Engineer: The target is a DUF493 domain-containing protein from Flexistipes. Its site spans several strands, a loop and nearby helices, and the binder is a 94-residue minibinder.

Target: MANRFDELMEFPSIYTFKIIGKNSGTFKKDVQNLKTEDREWEQTEALSKGDNYISFRLTTVIENSDELEYFYRHISKIRDLHFYV

Starting binder: QNKIDKLLRLIFNIVKEYSGNDDDELEDLIDIIIDMMPGDEEFEDDIEILLSAVESAGSAKSLRNALQQLKNNGEASPAMVNLISFLLRILEGR

A model of the two together, with the target as the first chain:
């Protein structure tokens, strides 16, 4: 099924998910659970200046638009999430 | 990047003015979002439209209406829709 990602990018593609939430164990656990074992992941993270928030960059190869939609759908359900792109 | 920084700080100042709330946690969130946003080249046209809307708005209501219209347009990228949704949430006080 076509989605807007088909209109915006070509696949396969190296893609970085950028995810910000509370600096909490709950948020961090949910982010780690995004990483599926069927591929390689690169991760970096940073704390906000006041330590209230943490950002994650999760990088992997995305094979098609359905995979991208899958990950965004799961990101949107992360507890203590504040922002993602 | 400077345009995204300008946009987010303008919105933050508007929220502070209308809510009367000095929220150090909100400032902390704005700062980390600015640090994470992609460079101007990927979102430059969308960011210019948002910045123009914020700079043109005469009130929080007119800004909220403009943001909602941009979100509903159907031409905004997924990243832009997420940014607009975040801005709308901030304007509403969460």
């Amino acid at each position: 099924m076509a989605n807007r990602f088909d209109e915006l990018m070509e696949f396969p593609s190296i893609y970085t998910f950028k995810i910000i939430g509370k600096n909490s164990g709950t948020f961090k656990k949910d982010v780690q659970n995004l990483k599926t074992e069927d591929r390689e992941w690169e991760q970096t993270e940073a704390l906000s200046k006041g330590d209230n928030y943490i950002s994650f960059r999760l990088t992997t190869v995305i094979e098609n638009s359905d995979e991208l939609e899958y990950f965004y759908r799961h990101i949107s359900k992360i507890r203590d999430l504040h922002f993602y792109v | 990047q400077n345009k995204i920084d300008k946009l987010l700080r303008l919105i933050f100042n508007i929220v502070k003015e209308y809510s009367g709330n000095d929220d150090d946690e909100l400032e902390d969130l704005i700062d980390i979002i600015i640090d994470m946003m992609p460079g101007d080249e990927e979102f430059e046209d969308d960011i210019e439209i948002l910045l123009s809307a914020v700079e043109s708005a005469g009130s929080a209501k007119s800004l909220r209406n403009a943001l909602q219209q941009l979100k509903n347009n159907g031409e905004a990228s997924p990243a832009m829709v997420n940014l607009i949704s975040f801005l709308l949430r901030i304007l509403e006080g969460r």

Analyst: All the structures and binding effects here are computed, and confirming them would take experiments.

Engineer: The first candidate makes D28E and M36E in binder helix 2. Asp28 hydrogen-bonds to the target's Ser48–Asn52 loop, while Met36 lies against target Lys18, Ile20, Ser55 and Arg57. What happens?

Analyst: The calculation strongly favors it, making it the best design so far. Glu28 still grips the loop, bonding to the backbone of target Asp51 instead of Lys49. Glu36 forms a salt bridge with target Arg57 and hydrogen bonds with Ser55 and Lys18. Longer reach and complementary charge may both help, but their effects aren't separated.

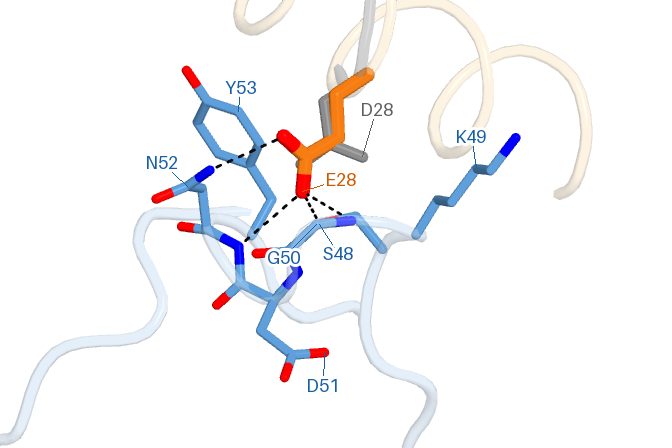
D28E beside target Ser48 through Tyr53, with the old side chain gray, the new one orange and target residues blue. These views use one predicted model apiece and draw its polar contacts as dashes; the text follows the consensus of the predictions, so the two can differ.

Engineer: What about adding I33V and P78F? Ile33 touches target Ile20 and Phe83; Pro78, in helix 5, touches target Met1 and Phe5.

Analyst: That pair is disfavored and dropped. Val33 keeps its partners, while Phe78 meets target Arg4 and Tyr72. Binder Ala79 and Asn82 lose contact with target Val85 and Phe83 respectively, so helix 5 may sit less well.

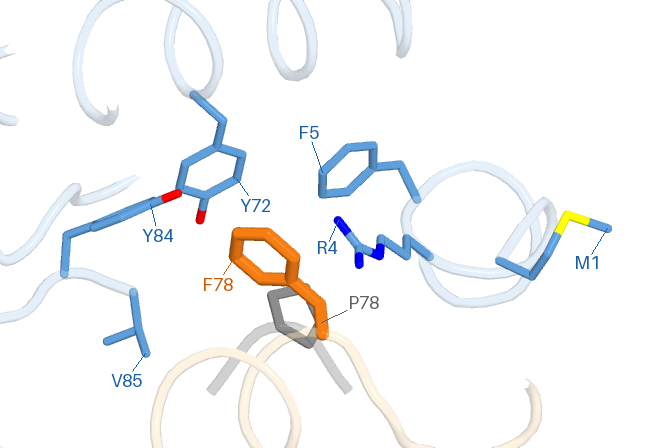
P78F with target Met1, Arg4, Phe5, Tyr72, Tyr84 and Val85.

Engineer: And E28N with L29M? Glu28 holds the target loop, and Leu29 rests against target Tyr53 and His82.

Analyst: This is strongly disfavored. No reliable binding arrangement emerges, so contacts can't explain it. Asparagine is shorter and uncharged, which might weaken the loop bonds, but either swap could be responsible.

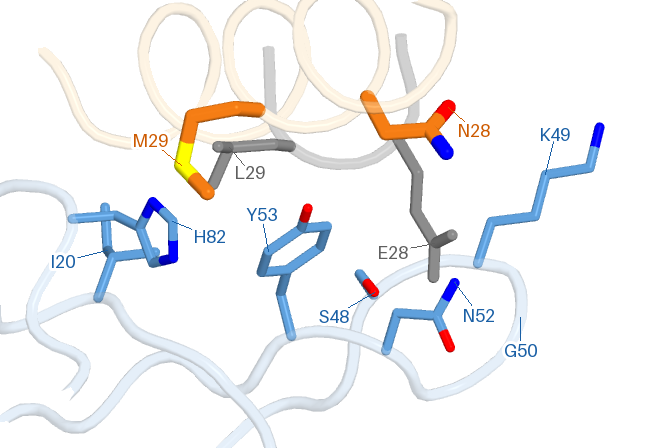
E28N and L29M near the target loop, Ile20, Tyr53 and His82.

Engineer: Suppose that loop-binding glutamate changes through E28Y, alongside E75Q. Glu75, in a binder loop, bonds through its backbone to target Arg4.

Analyst: The calculation disfavors that heavily. The binder shifts, Tyr28 touches target Lys49 and Gly50 without hydrogen bonding, and Gln75 has no stable partner. The bulky ring probably can't reproduce glutamate's bonds.

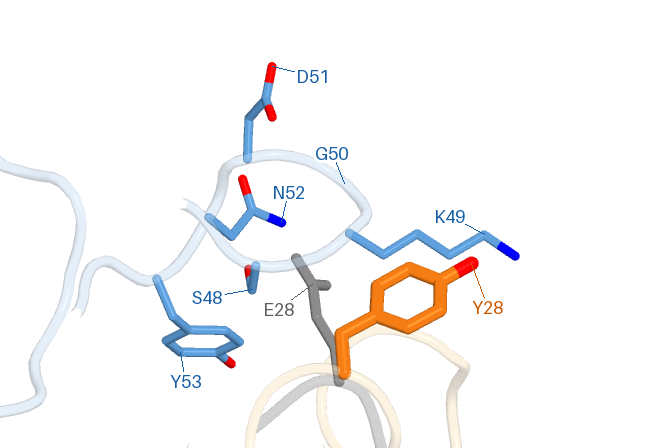
E28Y beside target Ser48 through Tyr53.

Engineer: How does P78F fare with N82Q? Pro78 touches target Met1 and Phe5. Asn82, a helical turn away, touches target Phe83 and Tyr84 and bonds to the latter's backbone.

Analyst: It is favored, and both swaps join the best design so far. Phe78 now nestles among target Phe5, Tyr72, Tyr84 and Val85, a hydrophobic patch suited to an aromatic ring. Gln82 keeps the backbone bond and also reaches target Val85. Since P78F appeared in a disfavored pair too, its value may depend on its neighbors.

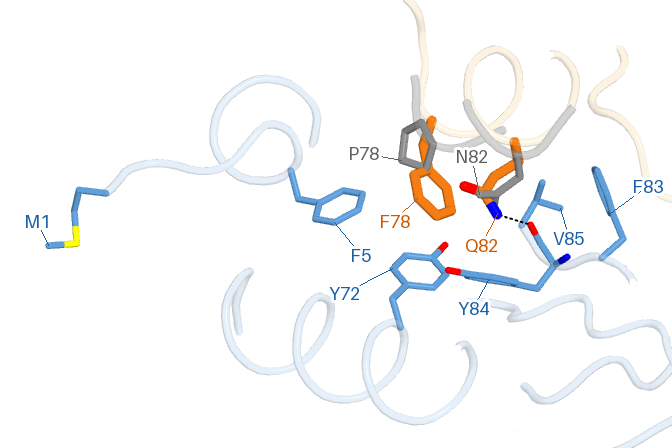
P78F and N82Q with target Met1, Phe5, Tyr72 and Phe83 through Val85.

Engineer: Next come N72A and A76V. Asn72, in helix 4, has no lasting target contact; the backbone of loop residue Ala76 bonds to target Arg4.

Analyst: The calculation is indifferent, so neither is kept. Ala72 stays off the interface and Val76 retains the bond, which needs no particular side chain.

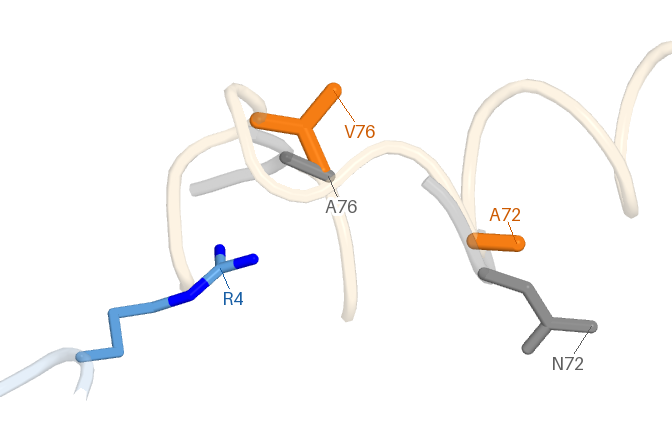
A76V and N72A with target Arg4.

Engineer: What if A76V, at that same backbone contact, accompanies M37L? Met37 sits in a binder loop against target Phe83.

Analyst: It comes out about level. Leu37 preserves the contact, plausibly as a similar hydrophobic residue. Val76 loses its bond and binder Phe78 loses target Phe5 and Tyr84, without evident cost.

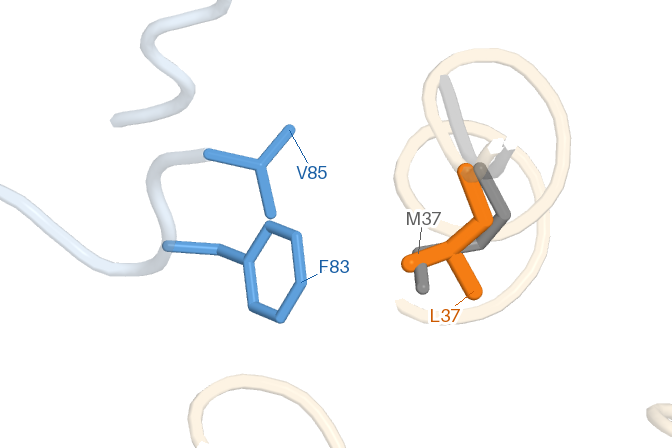
M37L near target Phe83 and Val85.

Engineer: Consider L29V and A76E. Leu29 touches target Tyr53 and His82, and Ala76 bonds to target Arg4.

Analyst: That candidate is strongly disfavored. Val29 reaches Tyr53 but not His82, while Glu76 keeps the backbone bond. Valine may be too short here, although the added charge could also matter.

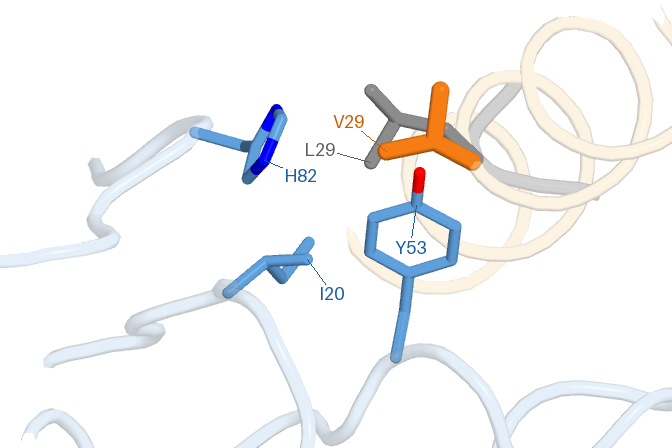
L29V with target Ile20, Tyr53 and His82.

Engineer: And D35S with L83V? Asp35 in helix 2 only grazes target Arg57, as Leu83 in helix 5 does target Phe83.

Analyst: Neither favored nor disfavored. Ser35 remains marginal, Val83 settles against target Phe83, and binder Met37 gains target Val85. Binder Ala76 loses its bond, so small changes may cancel.

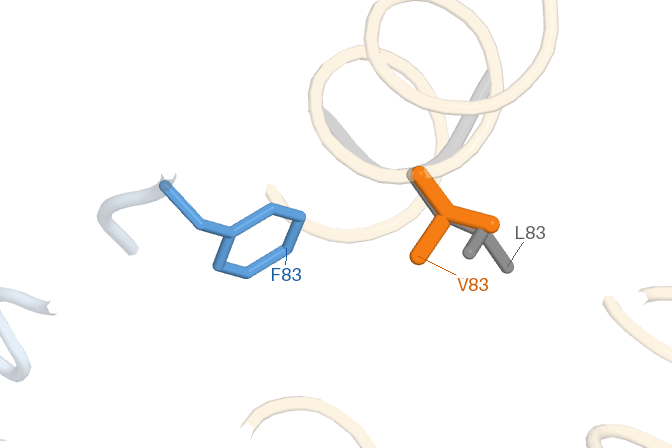
L83V beside target Phe83.

Engineer: What about I33V with A76V? Ile33 contacts target Ile20 and Phe83, and Ala76 has its bond to target Arg4.

Analyst: There is no real change. Both valines keep those partners, suggesting the swaps are tolerated, though binder Ile32 loses target Tyr53 and binder Phe78 loses target Tyr84.

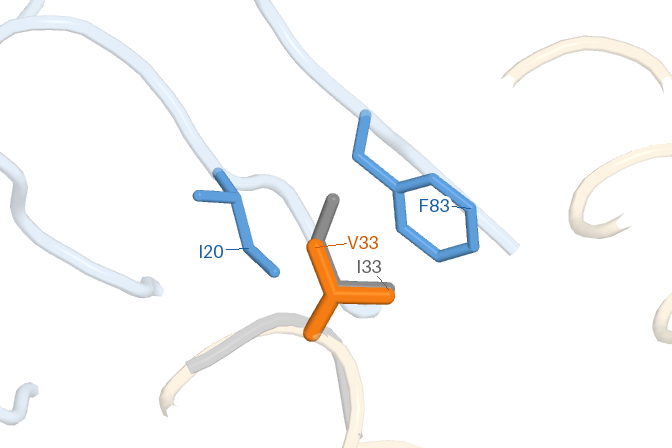
I33V with target Ile20 and Phe83.

Engineer: Now I33V, at that same hydrophobic contact, comes with Q82E. Gln82 lies along target Phe83 through Val85 and bonds to Tyr84's backbone.

Analyst: The calculation strongly disfavors it. Val33 holds its contacts, but Glu82 loses the backbone bond and target Phe83; bonds to target Asp51 and Arg4 also disappear. Since I33V was just tolerated, suspicion falls on Q82E. Glutamine's amide can donate a hydrogen bond, which a carboxylate cannot.

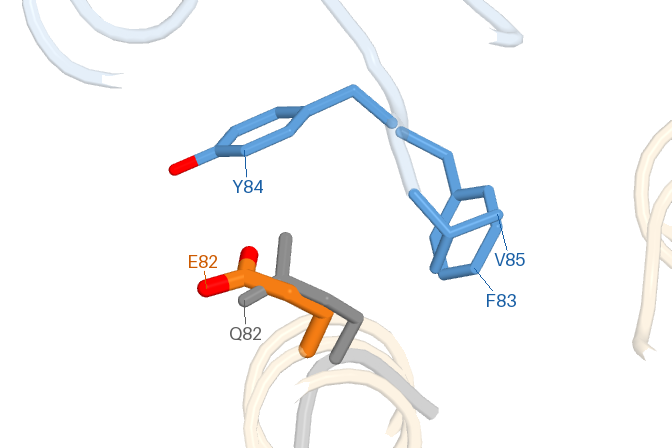
Q82E beside target Phe83, Tyr84 and Val85.

Engineer: How about E44I and A76V? Glu44, in helix 3, has no consistent target partner, while Ala76 bonds to target Arg4.

Analyst: The result is essentially a tie. Neither new residue engages the target steadily, which suggests that this particular backbone bond is dispensable.

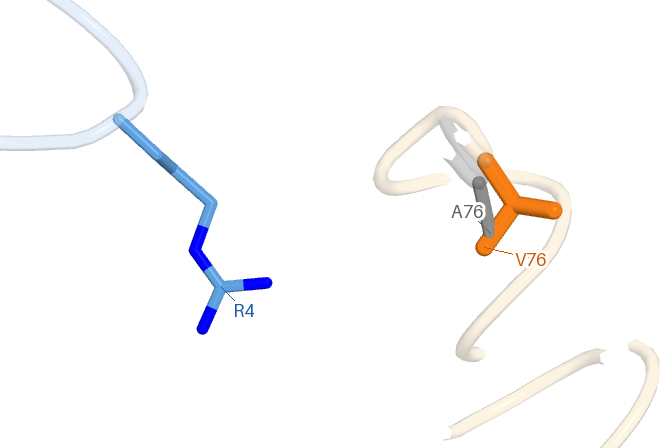
A76V near target Arg4.

Engineer: And I33V with E75D? Ile33 meets target Ile20 and Phe83, and Glu75's backbone bonds to target Arg4.

Analyst: The calculation has no preference. Both shorter residues keep those interactions, probably because their chemistry is conserved. Binder Glu28 loses its bond to target Asp51 with no apparent penalty.

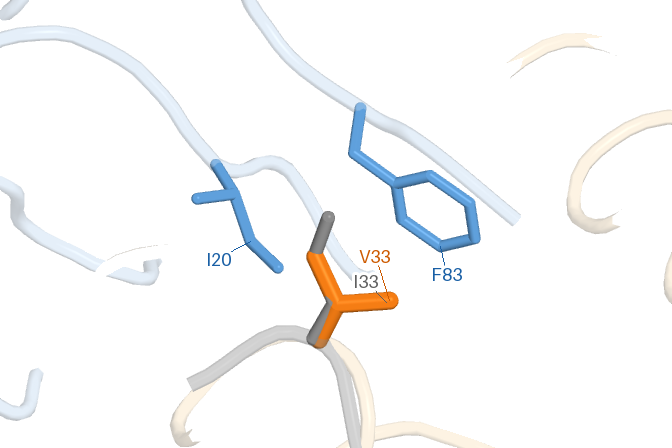
I33V beside target Ile20 and Phe83.

Engineer: Take E28H and L83A. Glu28 hydrogen-bonds to the target loop, and Leu83 brushes target Phe83.

Analyst: It is disfavored by a wide margin. His28 touches only target Lys49, and Ala83 remains peripheral. Binder Glu25 gains a bond to target Asn52, but other contacts with target Ile54 and Phe83 are lost. Losing Glu28's network is the likeliest cause, consistent with the tyrosine variant.

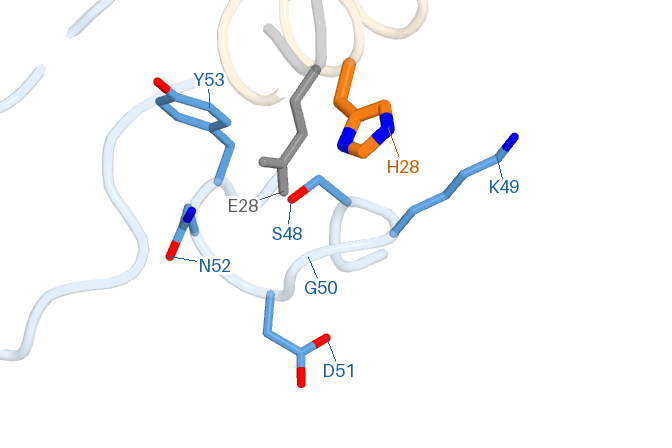
E28H beside target Ser48 through Tyr53.

Engineer: What do L29F and F78M do? Leu29 contacts target Tyr53 and His82; Phe78 contacts target Phe5, Tyr72, Tyr84 and Val85.

Analyst: They are strongly disfavored, and the modelled complex is too uncertain to interpret. Phe29 might crowd its site, or Met78 might fill the aromatic patch poorly.

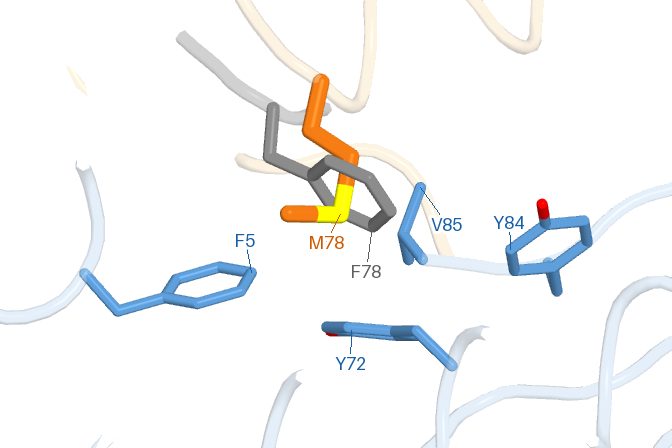
F78M with target Phe5, Tyr72, Tyr84 and Val85.

Engineer: And E36I with E75D? Glu36 pairs with target Arg57 and bonds to Ser55 and Lys18, while Glu75 bonds to target Arg4.

Analyst: The calculation sharply disfavors this and gives no dependable placement of the binder. E75D was tolerated earlier, pointing to E36I. Isoleucine cannot form the salt bridge, and its branching may fit less well than the flexible glutamate or original methionine.

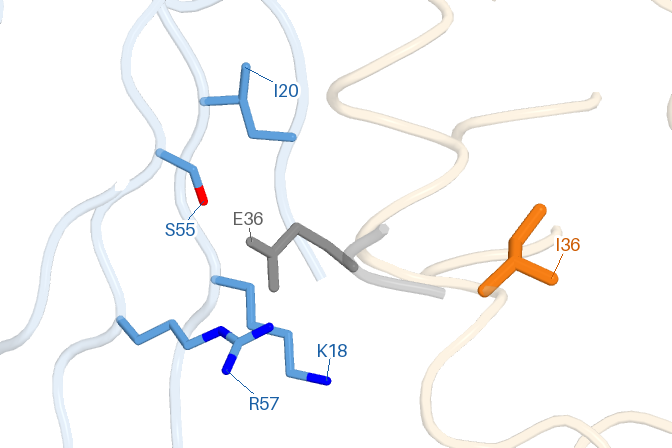
E36I laid onto the earlier design's pose, with target Lys18, Ile20, Ser55 and Arg57.

Engineer: Which design is best overall?

Analyst: The one carrying D28E, M36E, P78F and N82Q. It is strongly favored over the start, and its interface is confidently predicted.

Final binder: QNKIDKLLRLIFNIVKEYSGNDDDELEELIDIIIDEMPGDEEFEDDIEILLSAVESAGSAKSLRNALQQLKNNGEASFAMVQLISFLLRILEGR

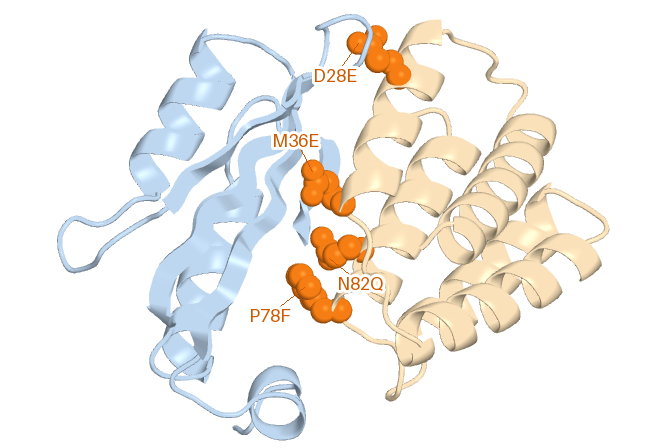
The final complex, with the target pale blue, the binder pale orange and the changed side chains as orange spheres.

Engineer: So what does this target want from a binder?

Analyst: The predictions favor hydrophobic contacts flanked by polar anchors. On binder helix 2, that means glutamate at 28 for the target's Ser48–Asn52 loop and glutamate at 36 for its Ser55 and Arg57. Between them, binder Leu29, Ile32 and Ile33 cover target Tyr53, His82, Ile20 and Phe83, with valine apparently acceptable at 33. On helix 5, they favor an aromatic ring at 78 for the patch around target Tyr72, together with glutamine at 82 for target Tyr84's backbone.

Binder positions 35, 37, 44, 72, 75, 76 and 83 tolerate some change without predicted gain. The swaps to avoid appear to be asparagine, tyrosine or histidine at 28, valine, methionine or phenylalanine at 29, isoleucine at 36 and glutamate at 82. Every swap came with a partner, so these individual preferences remain inferences.